The target was a deazaflavin-dependent oxidoreductase of the nitroreductase family, from Candidatus Binatus sp.

Target sequence, possibly a single domain: MASKSFKRLRRVGDRQTLRLTHYGRKTGRPYDVTIWYLVDDDRLYLVSANAARNWVRNVKVRPAISLRVGDEVFDGNVRAITDAQEREKVNRLVERKYWFVIPILRLGRLLRLGRFFASIGIIRDNSIAFEVILADD

The binder, a 117-residue nanobody, began as: QLQLVESGGGLVQAGGSLRLSCTASGSTHIMGWFRQGPGKEREFVASISRSGSIKYYVDSVKGRFTISRDNAKNTLYLQMNSLKSEDTAVYYCAAKGITDIDVFRHWGKGTRVTVSS

Modelled complex:
Amino acid sequence: MASKSFKRLRRVGDRQTLRLTHYGRKTGRPYDVTIWYLVDDDRLYLVSANAARNWVRNVKVRPAISLRVGDEVFDGNVRAITDAQEREKVNRLVERKYWFVIPILRLGRLLRLGRFFASIGIIRDNSIAFEVILADD
Amino acid sequence: QLQLVESGGGLVQAGGSLRLSCTASGSTHIMGWFRQGPGKEREFVASISRSGSIKYYVDSVKGRFTISRDNAKNTLYLQMNSLKSEDTAVYYCAAKGITDIDVFRHWGKGTRVTVSS
């Protein structure tokens, strides 16, 4: 059964991005970043096209996070998705939610804009995903 | 528009205790305390998530300071025990408003804490 926190998340409705609060590796200070996320059934995922982003480095060390979706605030913990089958599922969810990126990437390949897309972060070699385990309300 | 007002600062002997309060004019996301000692840059002291479940402290105060909040009163607290002379500073309340995109967009004017030997 879905937790009270997850039911509250569902009432917000689907959004394109969320605002993640992550905590500095050295200081513990909170920092914010806007990122992609995915909801599938009772599970919440965060993704980055670039595993070298500061928030990724931070949550690997300090997995406790807060996030805002719409006007609702949630606390939780992340775990990295390392299983190949689970990661492939997340990849399919990304393609489904952010479907508009696929045609842009295909057009960029056709027009040889790969270097430009990499410079603005659309194409990355080192993507990573996490699941968020929401704290119960 | 969100306003933060600190209180509870004062003069205290080393080893003593003080409790700082900060009242916000509306609902807040994350809240925290910063301090600025004489001749130093402002430094992070502690933060607390909206639910209160995620708390962080700078190492120099860990075990001595406790951050807490009461969302019904829009109030943030810092209980400071076993105070040392190096804790002498102006203490600032900081907050992220519910709709803010960045943490700590809002700051109080500060409350002065002096720890004497």

The site lay mostly on β-strands, where the target's Tyr23, Pro30, Ala64, Ile65 and Val73 offered packing surfaces among the charged Arg19, Asp32, Arg68 and Asp75. Residues are numbered sequentially along each chain, not by an antibody scheme. All complexes were modeled, and all binding outcomes were predicted from them rather than measured.

The first mutant carried Ile54→Tyr, at a binder residue nestled against the target's Tyr23, Ala64, Ile65 and Asp75. Predicted affinity was far lower than for the starting design. No reliable binding geometry emerged, perhaps because the ring was too large for the space.

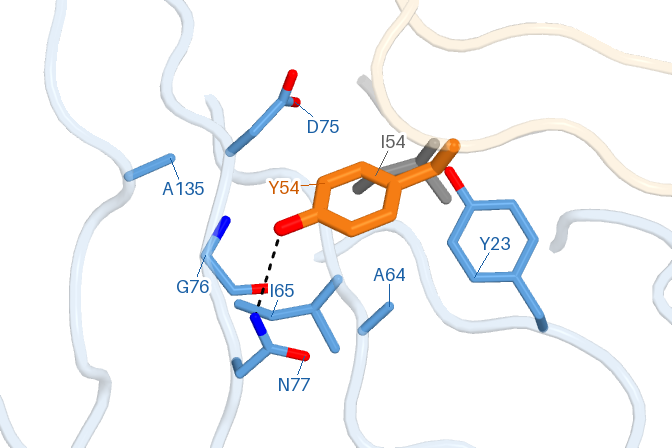
Ile54→Tyr, with the old side chain gray, the new one orange, and target residues including Tyr23, Ala64, Ile65 and Asp75 blue. Here and below, any dashes link polar atoms that lie close in one sampled model; some don't hold up in repeat predictions, and the text doesn't count them.

Val103→Gly removed a binder side chain that lay against target Pro30, at a position whose backbone hydrogen-bonded to Asp32. The calculation favored the mutation, and it was kept. Glycine only grazed Asp32, but binder Ile98 gained contact with target Val73, suggesting that a more flexible loop could settle differently.

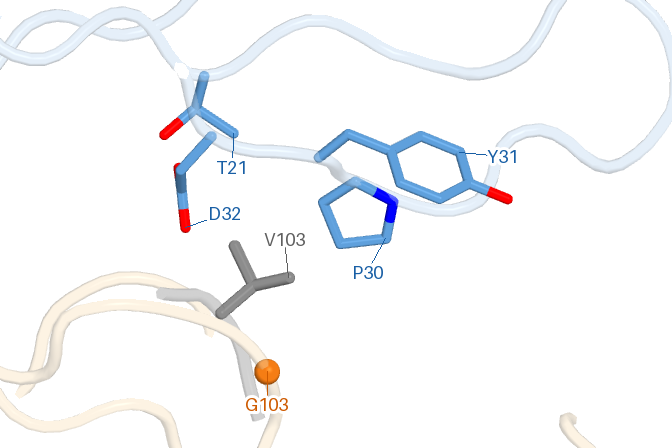
Val103→Gly beside target Thr21, Pro30, Tyr31 and Asp32.

On this background, His29→Thr, Ile30→Glu and Ile54→Trp were combined. His29 had touched target Val73, Ile30 had touched Thr21 and Pro30, and Ile54 had occupied the patch around Tyr23. The mutant was strongly disfavored and could not be placed with confidence. Crowding by tryptophan was plausible, although the mutations were not separated.

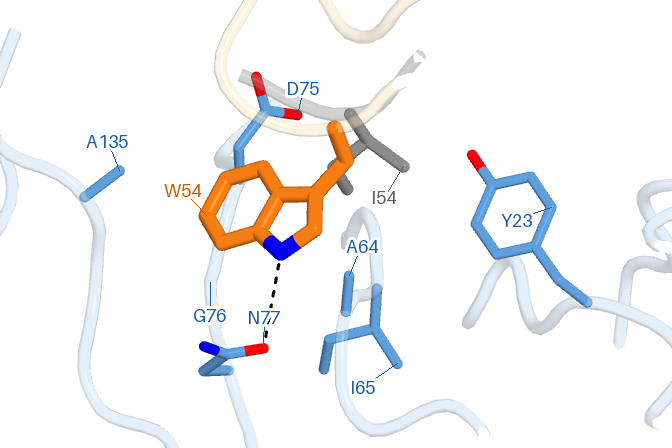
Ile54→Trp among target Tyr23, Ala64, Ile65 and Asp75.

The next mutant joined Tyr56→Ala, Ile98→Tyr and Thr99→Arg. Tyr56 had hydrogen-bonded to the backbone of target Thr27 and contacted Gly28 and Arg62. Ile98 had made a backbone hydrogen bond to target Arg68 and rested on Asp71 and Val73, while Thr99 skimmed Arg68 and Asp71. Predicted affinity was lower than for the best design so far. Ala56 met target Tyr23, but Tyr98 made only glancing contacts and Arg99 no lasting ones. These losses probably outweighed new packing by binder Phe44 and Ser47.

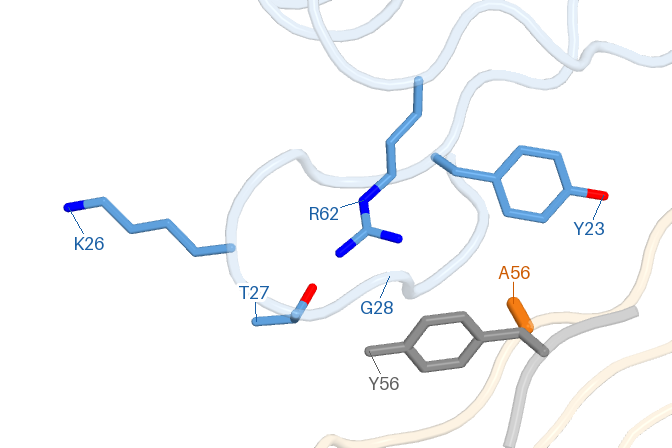
Tyr56→Ala near target Tyr23, Thr27, Gly28 and Arg62.

Ile98→Arg changed only the binder residue lying across target Arg68, Asp71 and Val73. It was heavily disfavored by the calculation, which found no dependable pose. A positive charge beside Arg68 and the loss of nonpolar packing may both have contributed.

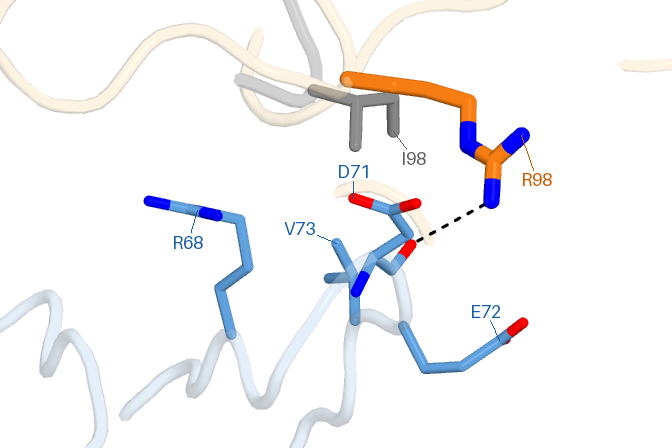
Ile98→Arg with target Arg68, Asp71, Glu72 and Val73.

Binder Asp102, then in marginal contact with target Asp32, was replaced in Asp102→His. Predicted affinity was much lower. Histidine found no steady partner and binder Ile98 lost contact with target Val73, but these small changes did not fully explain so large a drop.

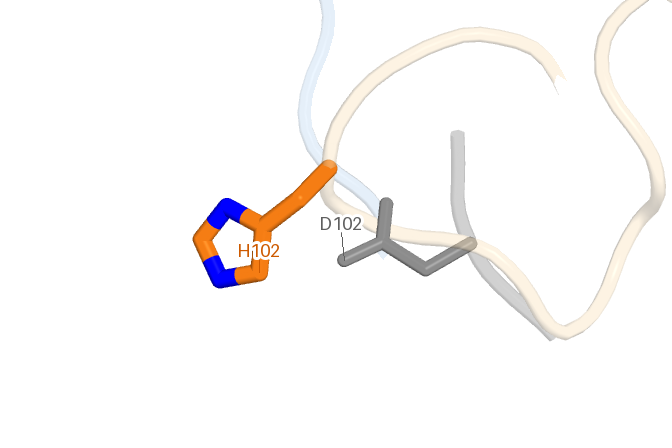
Asp102→His, with the old binder laid onto the new pose and no target residue near enough to draw.

Arg50→Trp, Gly52→Asn and Ile98→His came together. Arg50 and Ile98 had both leaned on target Val73, and Gly52 had brushed Asp75. The calculation strongly disfavored the combination and gave no trustworthy complex. The result resembled that of Ile98→Arg, though any of the mutations could have been responsible.

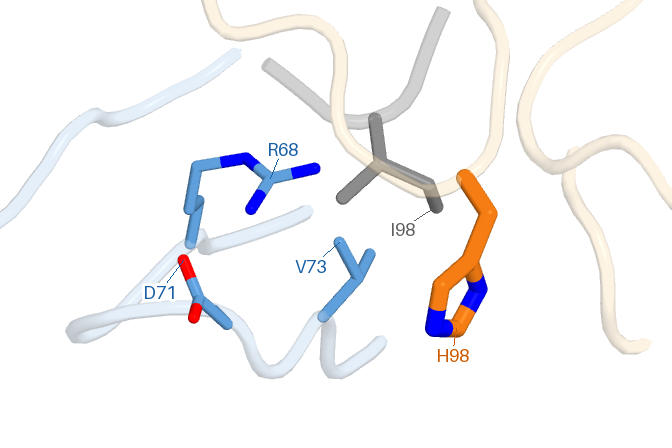
Ile98→His beside target Arg68, Asp71 and Val73.

Ile30→Val, Ile54→Tyr and Ile98→Gln replaced isoleucines that packed around target Pro30, Tyr23 and Val73, respectively. Predicted affinity was far lower, and the binder's position was uncertain. Ile54→Tyr had already been damaging alone and may have sufficed here.

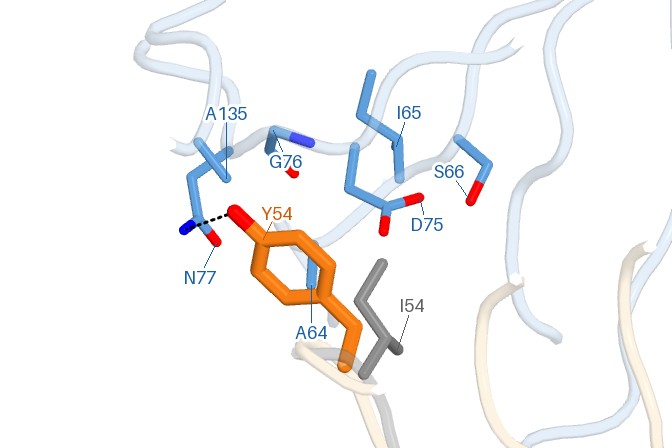
Ile54→Tyr near target Ala64, Ile65, Ser66 and Asp75.

Ile54→Leu exchanged the side chain touching target Tyr23, Ala64, Ile65 and Asp75 for its isomer. This mutant was sharply disfavored, with no convincing pose. Because leucine matches isoleucine in size and hydrophobicity, bulk alone could not explain the results at this position. The patch seemed to require isoleucine's β-branched shape.

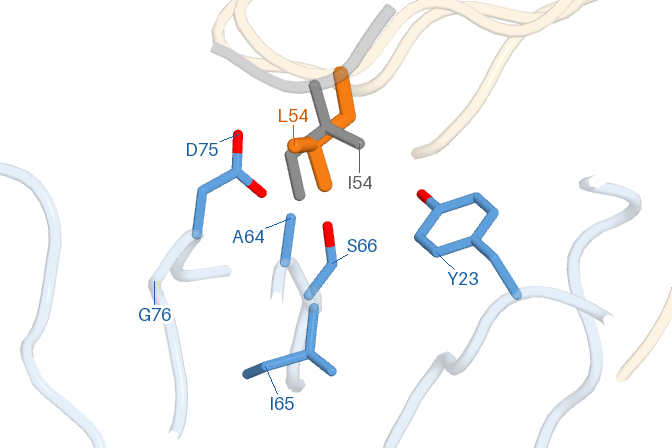
Ile54→Leu among target Tyr23, Ala64, Ile65 and Asp75.

Ile101→Asp altered a binder residue that made a backbone hydrogen bond to target Arg19. Predicted affinity was higher, and Asp101 joined Gly103 in the best design so far. The hydrogen bond persisted with no added contact, so the gain may have come from placing negative charge near the target's Arg19 and Arg68.

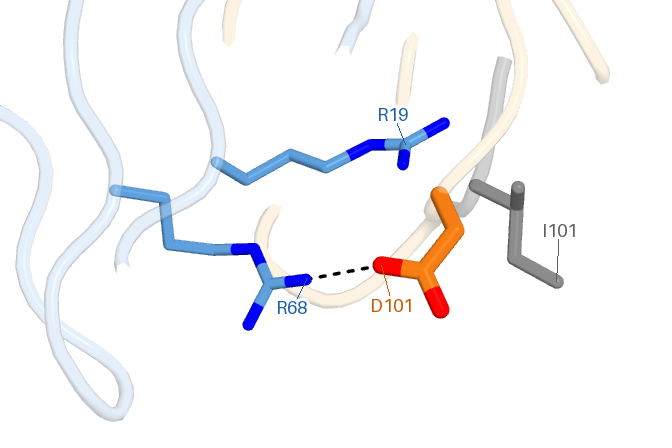
Ile101→Asp with target Arg19 and Arg68.

Ile98→Tyr was then made alone, at the contact with target Arg68, Asp71 and Val73. The calculation disfavored it by a wide margin and could not position the binder reliably. Together with the arginine result, this suggested a need for a compact aliphatic side chain.

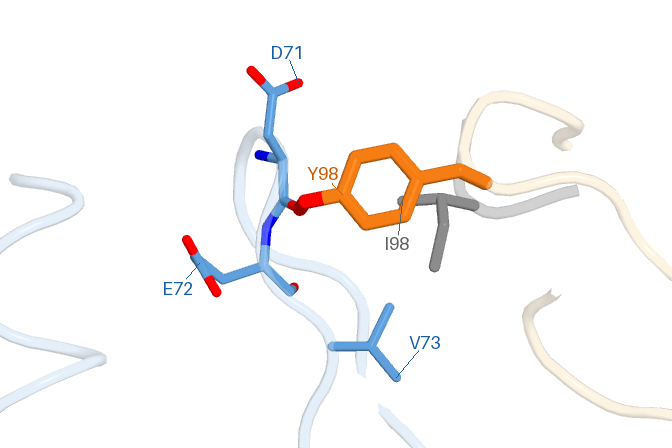
Ile98→Tyr beside target Asp71, Glu72 and Val73.

Gly52→Ile added a side chain where the binder lightly touched target Asp75. Predicted affinity was lower. Isoleucine touched Asp75 just as lightly, and although some contacts formed elsewhere, binder Arg50 left target Val73 and Ile98 lost its hydrogen bond to target Arg68. Replacing glycine may have reshaped the loop and shifted the binder.

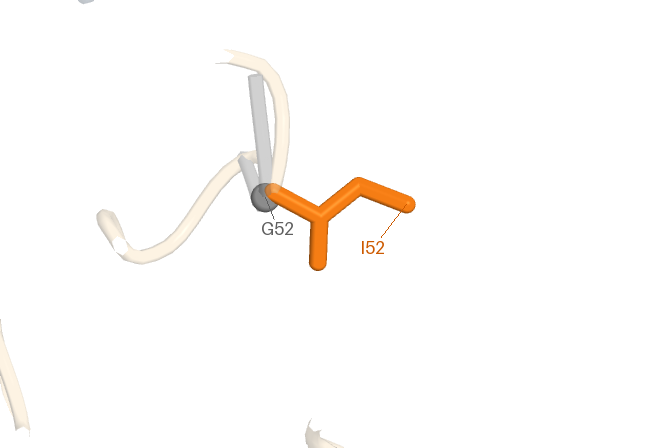
Gly52→Ile, with no target residue close enough to show.

Lys96→Arg retained the charge of a binder residue salt-bridged to target Asp32. Predicted affinity was essentially unchanged, and lysine stayed. Arginine preserved the bridge and hydrogen-bonded to target Thr21, but the bond from binder Ile98 to target Arg68 disappeared, so gains and losses possibly cancelled.

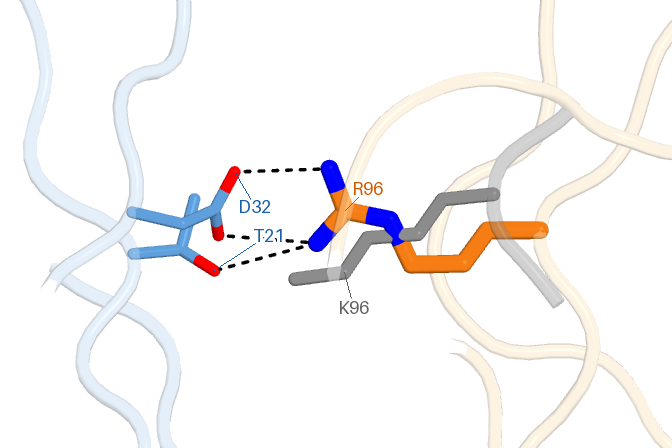
Lys96→Arg with target Thr21 and Asp32.

Another mutant combined Ser47→Leu, Ser49→Tyr and Tyr56→Glu. Ser47 had no stable contact, Ser49 hydrogen-bonded to target Asp75, and Tyr56 lay against target Gly28 and Arg62, hydrogen-bonding to the latter. The calculation disfavored this set. The new side chains all gathered on target Tyr23, while binder Ile54 lost contact with it and the original hydrogen bonds at positions 49 and 56 vanished. The added packing apparently displaced more useful interactions.

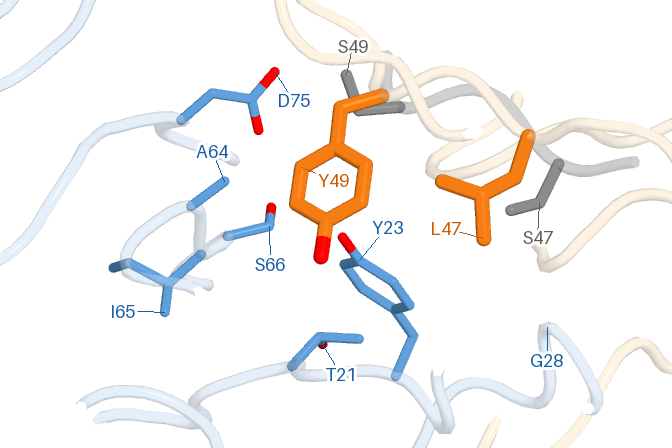
Ser49→Tyr and Ser47→Leu near target Tyr23, Gly28, Ile65, Ser66 and Asp75.

Ser53→Gly trimmed a binder residue at the fringe of target Asp75 and Ala135. It was neither favored nor disfavored, and the best design so far stood. Glycine still grazed Asp75, suggesting that the serine side chain contributed little.

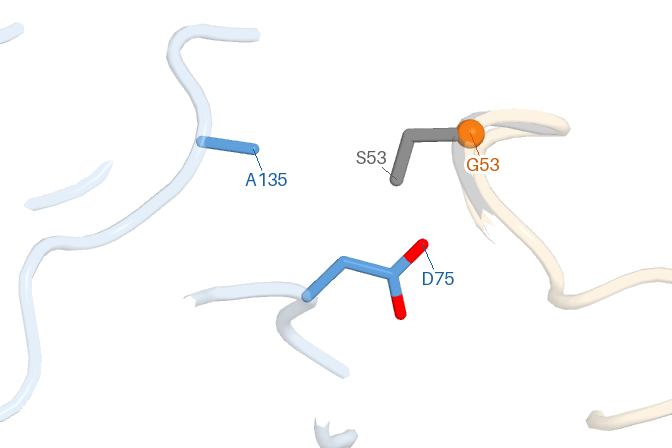
Ser53→Gly beside target Asp75 and Ala135.

Ser53→Gly reappeared with His29→Phe and Thr99→Asn. His29 had rested on target Val73, and Thr99 had scarcely reached Arg68 and Asp71. Predicted affinity was higher, and all three mutations were carried forward. Phe29 spread across target Ser66, Arg68 and Val73, and Asn99 made a backbone hydrogen bond to Arg19. Binder Phe34 and Phe44 also gained packing on target Arg29, while Ser51 and Ile98 gave up some contacts. The broader reach of Phe29 offered one explanation, but this mutant alone could not establish it.

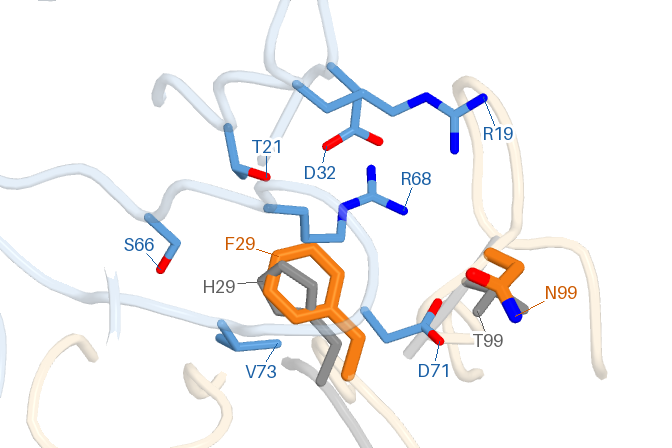
His29→Phe and Thr99→Asn with target Arg19, Ser66, Arg68, Asp71 and Val73.

Phe29→His restored the original binder residue in place of the ring covering target Ser66, Arg68 and Val73. Predicted affinity was far lower, so phenylalanine remained. Histidine reached only Val73, and binder Phe34 and Phe44 lost their new packing. The reversion isolated Phe29 as important in this background, probably because its larger, nonpolar ring helped seat the whole binder. Any separate contribution from Asn99 remained unknown.

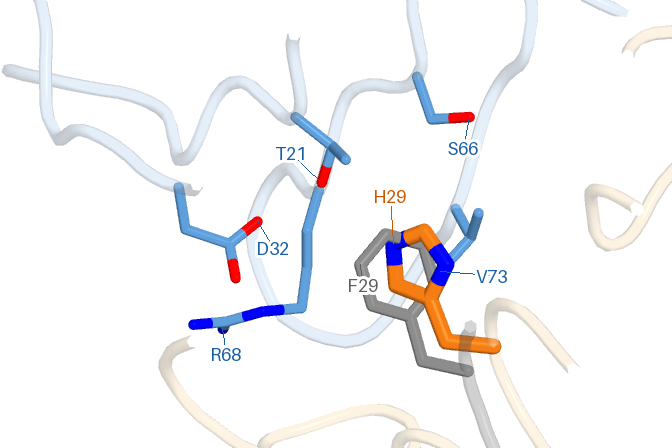
Phe29→His near target Ser66, Arg68 and Val73.

The best design overall carried His29→Phe, Ser53→Gly, Thr99→Asn, Ile101→Asp and Val103→Gly, and its predicted affinity was far higher than that of the starting nanobody. In its confidently modeled interface, binder Asp101 formed a salt bridge with target Arg19.

Final sequence: QLQLVESGGGLVQAGGSLRLSCTASGSTFIMGWFRQGPGKEREFVASISRSGGIKYYVDSVKGRFTISRDNAKNTLYLQMNSLKSEDTAVYYCAAKGINDDDGFRHWGKGTRVTVSS

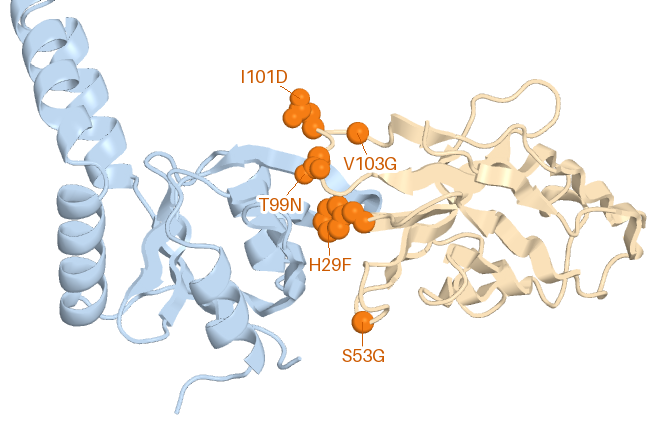
The whole final complex, with the target pale blue, the binder pale orange, and side chains that differ from the start as orange spheres.

For this target, the predictions favored a binder anchored by well-fitted nonpolar side chains: phenylalanine at 29 over target Ser66, Arg68 and Val73, isoleucine at 54 against Tyr23, Ala64 and Ile65, and isoleucine at 98 beside Arg68 and Asp71. They also favored aspartate at 101 near target Arg19 and glycine at 103, and accepted either lysine or arginine at 96 opposite target Asp32. Binder Ser49 and Tyr56 appeared worth keeping, although they were changed only in combinations. The calculation disfavored every tested replacement of Ile54 or Ile98, even leucine at 54, as well as a bulky residue at 52, histidine in place of Asp102, and crowding around the target's Tyr23.